# A nanobody against a DUF3795 domain-containing protein

The target was a DUF3795 domain-containing protein from Bacillota.

Target sequence: MNITRCGYCCDLCKAFEPNIKENDQRKELSKAWKDYYDLDILEEDIHCDGCRCEKENRKLIDTNCSVRKCVIEENLNHCGECNKYPCSTFNQRQGLSANEAKEKLGENYDASKYNEYLLAYDNKSRIDEYKKINFNK

Starting nanobody, numbered sequentially rather than by an antibody scheme: QWQLVESGGGLVQAGGSLRLSCTASGFTVSSYNNGWYRQTAGNEREWVAFIGIVGKTDYADSVKGRFTISRDNAKNTVYLQMNSLKPEDTAVYYCAAFRVLVDLITHWGQGTPVTVSS

Predicted complex (target, then binder):
């Protein structure tokens, strides 16, 4: 599983460059981002090389991510390895869980669309599960 | 064109209360994660309170039970109710909005000073 430093899942993310090349779903992703996150990003502008890409000219959806900076500075792999988690820096990047997305959209919530296009960004659930599994080690 | 404007700061006696307001223009505040921060001279900004897109809240230990963050979406405004104020709460208070997924913009207000006298 390819996860970012804040716990997003690149394998599920339709903006991740390998996923675009396999099956370009950026039109649907752009609409889902608008519906759930109020983001106005055109499909042709969607491209992400991944949080862990080291190329100087890398394209990222998030170019000013405070979590990426923090995790690199602390020499960690992701927030799940941090003793201060959860913290205000992580909270800035916390995406919507399915329950939160349903609360936000009400009758307009679509579970199939959430699972296909937005589950990638439910980072708190992934990081919490990581810490739960590793708590006894 | 977008702005966050804090108001409601001032001088208050220890044990007193203030309500800070943070009004957004140019964007919808409920589409962002929102927070209150404070800063004293010579120190970095300290996180105080958080309210997420769906209204879940969290607080720094130093203010739990005394401060309450809230949001009025119709007024595009985030509030910080500060009760049982102490001299150590003296600071310039800033509100902030943080976009999820795309951190192209982190919005900060200009700050509102709060002084708590003993």
């Amino acid at each position: 599983m390819n996860i970012t430093r804040c716990g997003y899942c690149c394998d599920l993310c339709k903006a991740f460059e390998p996923n675009i090349k396999e099956n370009d779903q950026r039109k649907e992703l752009s609409k889902a981002w608008k519906d759930y996150y109020d983001l106005d990003i055109l499909e042709e502008d969607i491209h992400c090389d991944g949080c862990r890409c080291e190329k100087e000219n890398r394209k990222l959806i998030d170019t000013n991510c405070s979590v990426r900076k923090c995790v690199i500075e602390e020499n960690l792999n992701h927030c799940g390895e941090c003793n201060k988690y959860p913290c205000s820096t992580f909270n800035q990047r916390q995406g919507l869980s399915a329950n939160e997305a349903k609360e936000k959209l009400g009758e307009n919530y679509d579970a199939s669309k959430y699972n296909e296009y937005l589950l990638a960004y439910d980072n708190k659930s992934r990081i919490d599960e990581y810490k739960k599994i590793n708590f006894n080690k | 064109q977008w702005q966050l404007v804090e108001s409601g700061g001032g001088l208050v006696q220890a044990g007193g209360s203030l309500r800070l307001s943070c009004t957004a223009s140019g964007f919808t505040v409920s589409s962002y994660n929102n927070g209150w921060y404070r800063q004293t001279a010579g120190n970095e900004r300290e996180w105080v309170a958080f309210i997420g897109i769906v209204g879940k809240t969290d607080y720094a230990d130093s203010v739990k039970g005394r401060f309450t963050i809230s949001r009025d979406n119709a007024k595009n405004t985030v509030y910080l109710q500060m009760n049982s104020l102490k001299p150590e709460d003296t600071a310039v208070y800033y509100c902030a909005a943080f976009r999820v997924l795309v951190d192209l913009i982190t919005h900060w207000g200009q700050g509102t000073p709060v002084t708590v006298s003993s």

All structures and binding effects described here were computed, and none was measured.

## 1. V102->P, D103->F and L104->S

Three consecutive CDR3 residues changed. V102 had rested against target L39, I41 and I61, D103 lay near the like-charged target D62, and L104 grazed target N64.

In this mutant, interaction with the target was predicted to be disfavoured, so the starting design remained the current lead. No reliable pose emerged. Proline may have distorted the loop, but its effect could not be separated from the others.

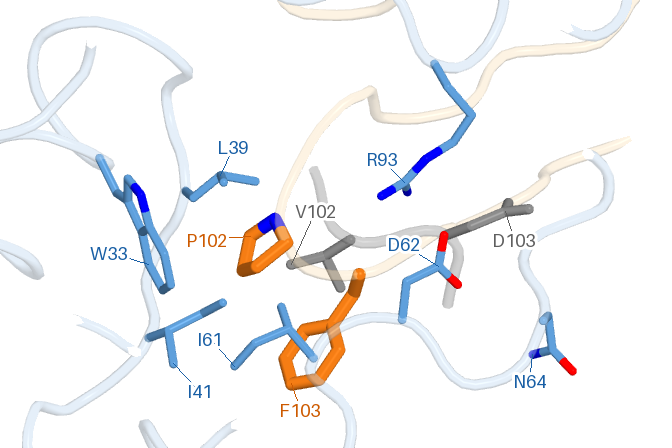
V102->P and D103->F near target L39, I41, I61 and D62, with old side chains in gray, new ones in orange and target residues in blue. Here and below, any dashes link polar atoms that lie close in one sampled model; some don't hold up in repeat predictions, and the text doesn't count them.

## 2. S30->Q, F50->Y and L101->S

S30 in CDR1 had brushed target K104, and F50 in CDR2 lay against target N91. L101 in CDR3 nestled among target Y8, W33, Y37, L39 and Y121, its backbone hydrogen-bonded to target R93.

The predicted affinity declined sharply, and the binder could not be placed with confidence. Exchanging leucine for a small polar residue in a largely aromatic pocket was a plausible cause, though it was not tested alone.

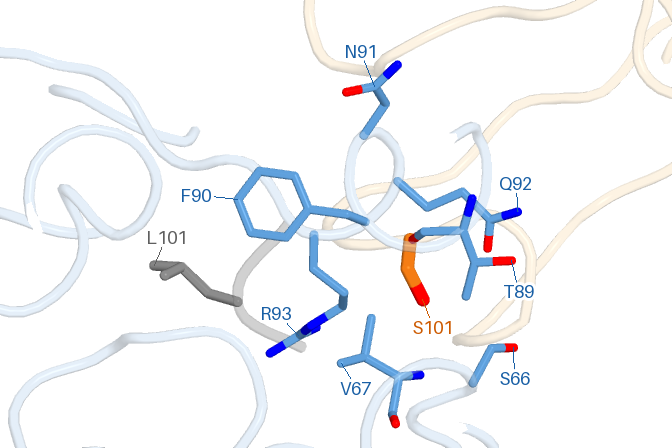
L101->S, laid onto the earlier design's pose, with target F90, N91, Q92 and R93.

## 3. V54->R

V54 in CDR2 had sat against target E100, E103 and K104.

With arginine in place, the modelled binder appeared to underperform the current lead. Its pose was uncertain. Although the glutamates offered possible charge partners, a long cationic side chain may have been crowded here or repelled by target K104.

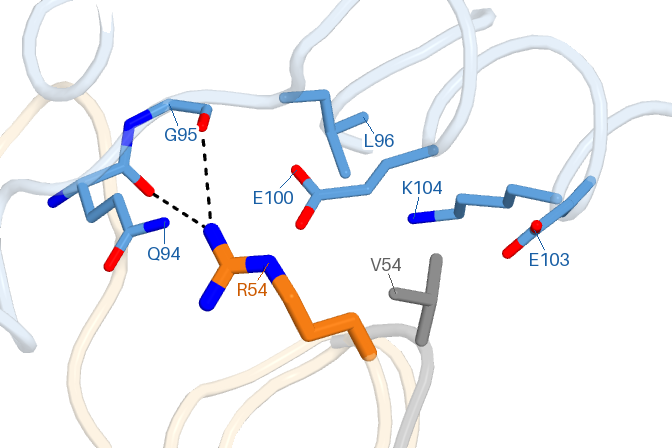
V54->R beside target E100, E103 and K104.

## 4. V100->H

V100 in CDR3 had made a nonpolar contact with Y37, on a target helix.

Under V100->H, binding was expected to be disfavoured. No dependable structure was obtained, but the larger, more polar imidazole probably fitted beside the tyrosine less well than valine.

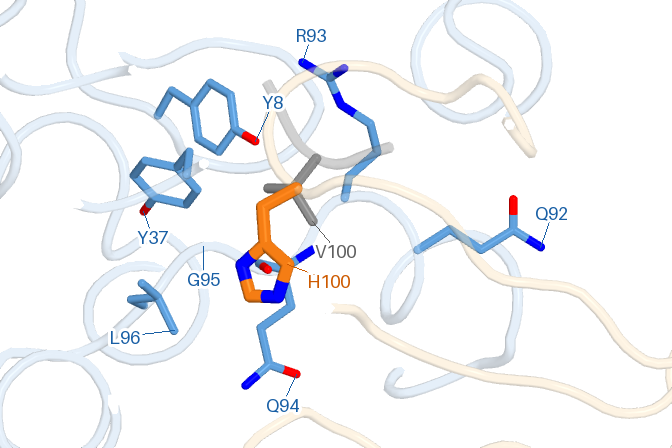
V100->H near target Y37, Q92 and R93.

## 5. V54->G

This mutation removed the CDR2 side chain that had met target E100, E103 and K104.

The computed affinity improved greatly, and the mutant became the current lead. G54 only skimmed target L96 and E100, but the binder's S30 gained a backbone hydrogen bond to target K104, and its I53 reached target Y37. Since glycine outranked both valine and arginine, bulk here seemed to keep the neighbouring residues from settling onto the target.

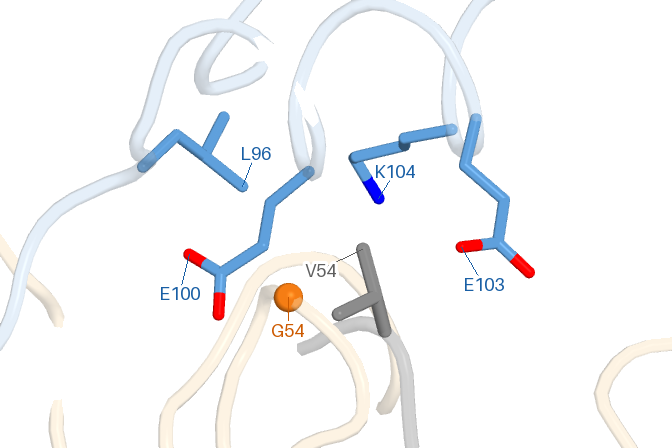
V54->G with target L96, E100, E103 and K104.

## 6. S30->T, N33->S and L104->G

S30 and L104 had made backbone hydrogen bonds to target K104 and D62, respectively. N33 in CDR1 had bonded to the backbone of target N91, Q92 and Q94.

With these mutations, the binder was predicted to fall short of the current lead. T30 and G104 kept their backbone bonds, but S33 scarcely reached target N91 and Q92. The binder also lost the K56 salt bridge to target E100 and the V102 contact with target I61. The missing N33 bonds were a likely cost, although this mutant could not apportion it.

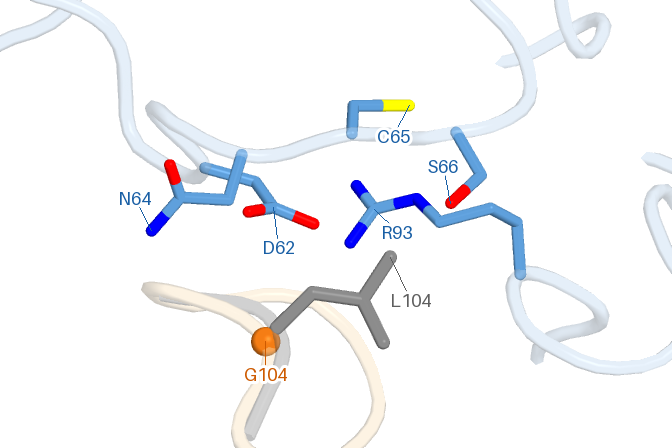
L104->G near target D62, N64 and R93.

## 7. S31->A, I53->Y and D103->L

One residue changed in each CDR. S31 had hydrogen-bonded to target D38, I53 lay among target Y37, L96 and K104, and D103 shared a main-chain hydrogen bond with target I61.

Interaction was computed to be strongly disfavoured, and no trustworthy pose resulted. The lost hydroxyl at position 31, a bulky ring at 53 or a nonpolar residue at 103 could each have contributed.

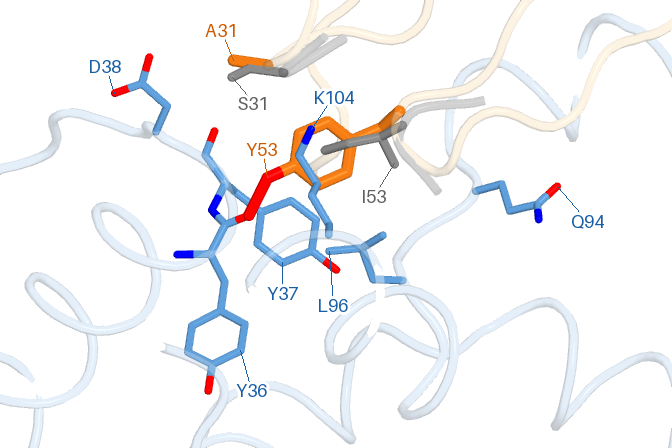
I53->Y and S31->A with target Y37, D38, L96 and K104.

## 8. N33->S

The binder's N33, whose amide engaged the backbone of target N91, Q92 and Q94, was now changed alone.

The predicted affinity fell steeply. S33 retained only a glancing contact with target N91. Serine can form hydrogen bonds, but it was apparently too short to replace an amide that both reached the target backbone and offered several bonding sites.

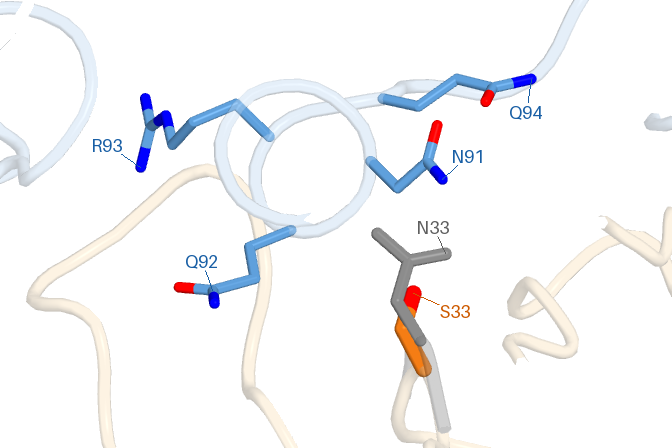
N33->S facing target N91, Q92, R93 and Q94.

## 9. R99->I

R99 in CDR3 had leaned on L39, in a target loop.

With isoleucine there, the modelled binder trailed the current lead by a wide margin. I99 still touched target L39, while binder Y32 gained a hydrogen bond to target D38 and binder V100 met target R93. However, N33 lost its bonds to target N91 and Q94, and K56 its salt bridge to target E100. The branched residue may have shifted the binder's seating, preserving the local contact at the expense of distant ones.

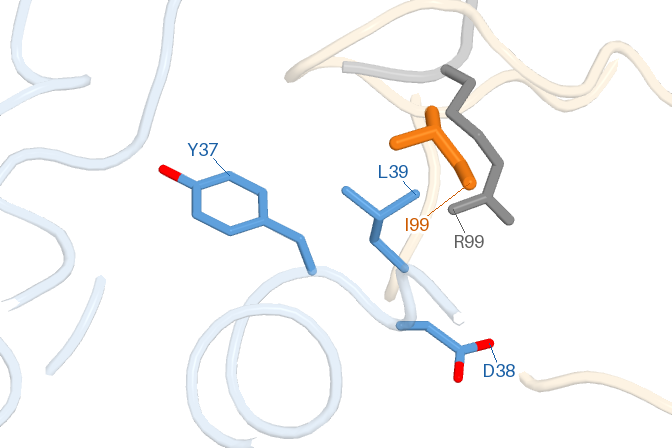
R99->I beside target Y37, D38 and L39.

## 10. I53->L, G54->V and K56->R

In CDR2, I53 had contacted target Y37, L96 and K104, and G54 had skimmed target L96 and E100. K56 paired with target E100 while lying against the like-charged target K124.

Binding was predicted to be heavily disfavoured. L53 lost target K104, and V54 pressed on target E100 and K104. R56 traded the salt bridge for hydrogen bonds to target N91 and Q94, and the binder's own framework Y37 bonded to target Q92. Restoring valine was a probable liability, given mutant 5, though the other mutations may have added to it.

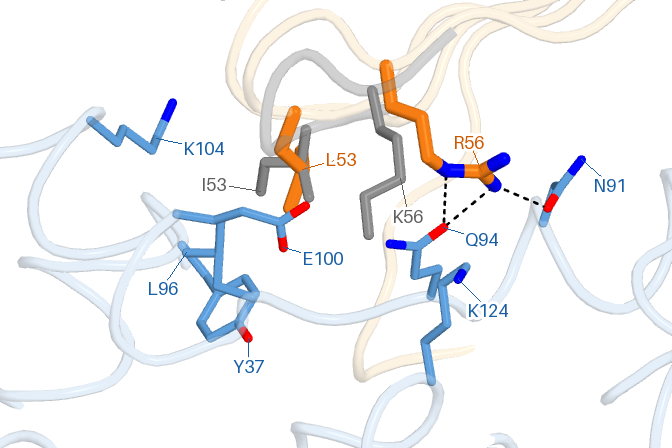
I53->L and K56->R among target Y37, N91, Q94, E100 and K124.

## 11. I53->L, G54->P and F98->V

The binder's I53 and G54, both next to target L96, changed together with F98 in CDR3, which had covered target Q92.

The computed affinity dropped markedly. L53 kept only target Y37, P54 met target L96 and E100, and V98 hardly reached target Q92. Binder Y37 and F50 gained contacts with target Q92, and binder D58 with target N91. Yet N33 lost its bonds to target N91 and Q94, and V100 left target Y37. A stiffer CDR2 and the missing ring may both have disturbed the fit.

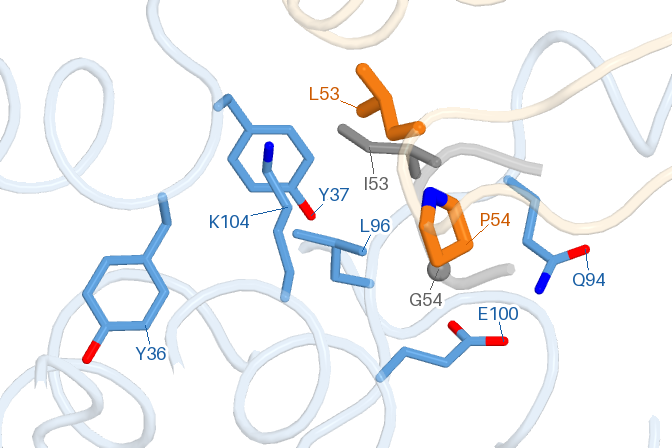
I53->L and G54->P near target Y37, L96, E100 and K104.

## 12. N33->D, F98->W and V100->A

N33 had bonded to the target backbone around Q92, F98 lay on that same glutamine, and V100 touched target Y37.

Carrying these mutations, the binder was expected to perform far below the current lead. Its placement was unresolved, so no contacts explained the result. In general, aspartate cannot donate hydrogen bonds as asparagine does, tryptophan needs more room, and alanine offers less packing surface.

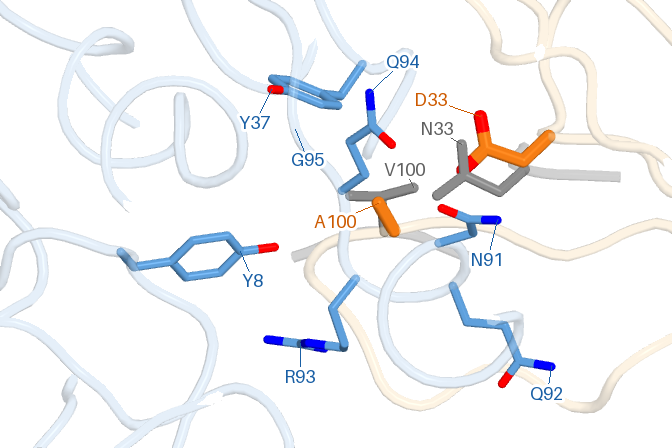
V100->A and N33->D with target Y37, N91, Q92 and Q94.

## 13. L104->G

L104 in CDR3 had held target D62 through a backbone hydrogen bond.

Under L104->G, interaction was predicted to be favoured, and this mutant became the current lead, retaining G54. The backbone bond survived, while binder V102 lost target I61, so the contacts did not explain the gain. Glycine may have eased strain in the loop. In hindsight, it may also have softened the cost of N33->S in mutant 6.

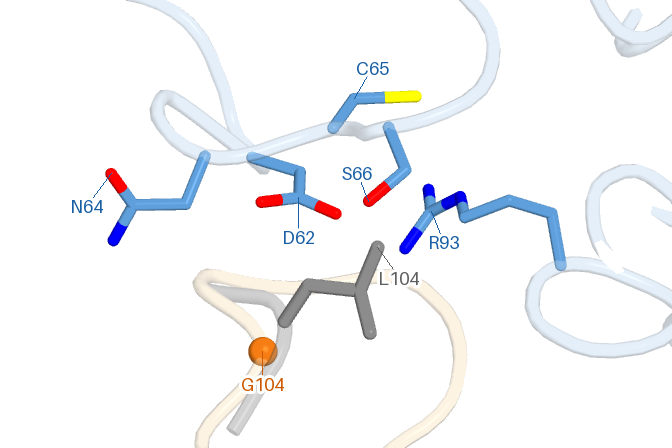
L104->G beside target D62, N64, S66 and R93.

## 14. G104->V

Valine replaced the CDR3 glycine whose backbone bonded to target D62.

The modelled affinity declined substantially. V104 lay against target D62, but the hydrogen bond was gone. Because leucine and glycine had both supported that bond, valine's branching close to the main chain was a likelier problem than size alone.

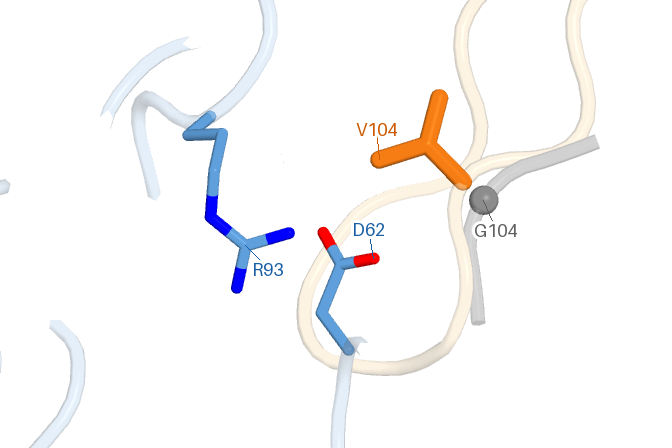
G104->V with target D62 and R93.

## 15. V102->Y

In the current lead, V102 in CDR3 rested on target W33 and L39.

With tyrosine in place, the binder was predicted to roughly match the current lead, and the mutation was not carried forward. Y102 kept both contacts and added target I41 and I61. The wider coverage may have been offset by the cost of accommodating a large ring and its hydroxyl.

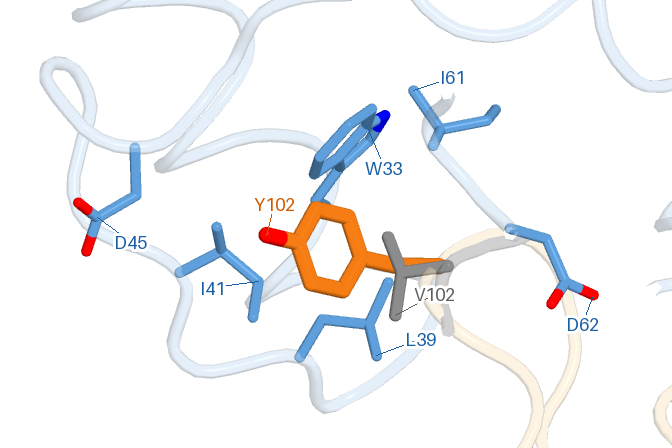
V102->Y among target W33, L39, I41 and I61.

## 16. Y32->F, K56->R and D103->G

Y32 in CDR1 had no persistent target contact, and K56 in CDR2 now sat near target K124 without its earlier salt bridge. D103 in CDR3 had hydrogen-bonded to target I61 and T63.

Interaction was computed to be favoured, and all three mutations entered the current lead. F32 still had no steady partner. R56 bonded to target N91 and Q94 while lying against target K124, and G103 made a backbone bond to target D62. Binder R99 also gained bonds to the backbone of target Y37 and D38. Arginine's reach and a more pliable CDR3 could both have helped, but no mutation was isolated.

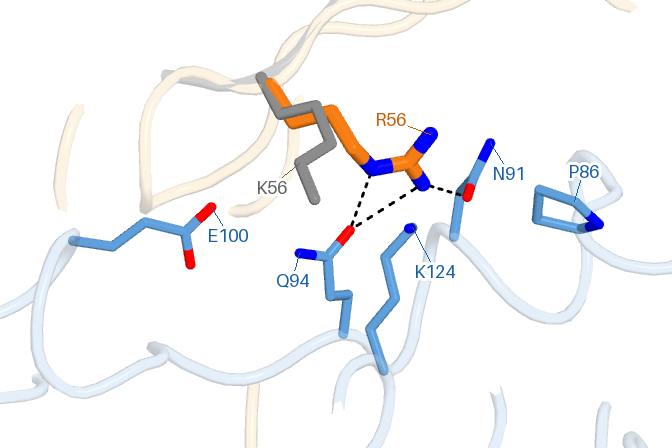
K56->R near target N91, Q94, E100 and K124.

## What the predictions favoured

The best design overall was mutant 16, which carried Y32->F, V54->G, K56->R, D103->G and L104->G. It was predicted to bind far better than the start, with a confidently modelled interface.

Final sequence: QWQLVESGGGLVQAGGSLRLSCTASGFTVSSFNNGWYRQTAGNEREWVAFIGIGGRTDYADSVKGRFTISRDNAKNTVYLQMNSLKPEDTAVYYCAAFRVLVGGITHWGQGTPVTVSS

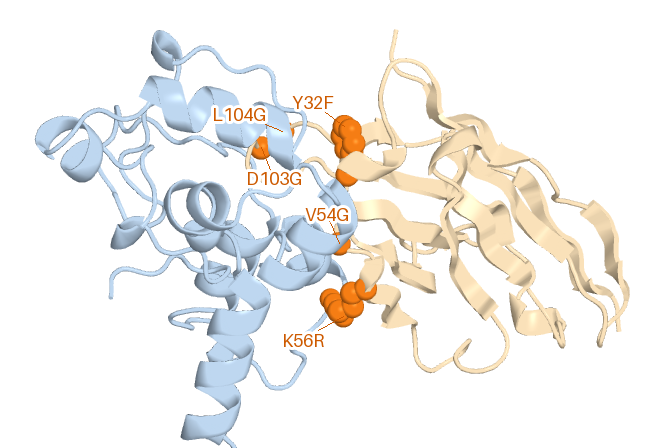
The final complex, with the target in pale blue, the binder in pale orange and side chains that differ from the start as orange spheres.

The predictions favoured a nonpolar CDR3 tip, with L101 among target Y8, W33, Y37, L39 and Y121, and a compact V100 on target Y37. Position 102 accepted valine or tyrosine. Around this core, binder I53 met target Y37, L96 and K104, while the aromatic W47, F50 and F98 covered target S88, N91 and Q92, respectively.

Polar recognition relied largely on backbone groups. Asparagine was preferred to serine at binder position 33, where it bonded to the main chain of target N91, Q92 and Q94. Arginine was preferred to isoleucine at 99, beside target Y37 to L39. Binder R56 and D58 added bonds to target N91, although their separate value was unknown. Glycine was favoured at 54, facing the helical target residues E100 and K104, and at 104, near target D62. At 103 it was supported only in combination.

The predictions argued against valine or arginine at 54, histidine at 100 and valine at 104, and against the combinations that put serine at 101 or proline at 102. Added contact was not enough on its own: both single mutations that improved predicted binding removed a side chain.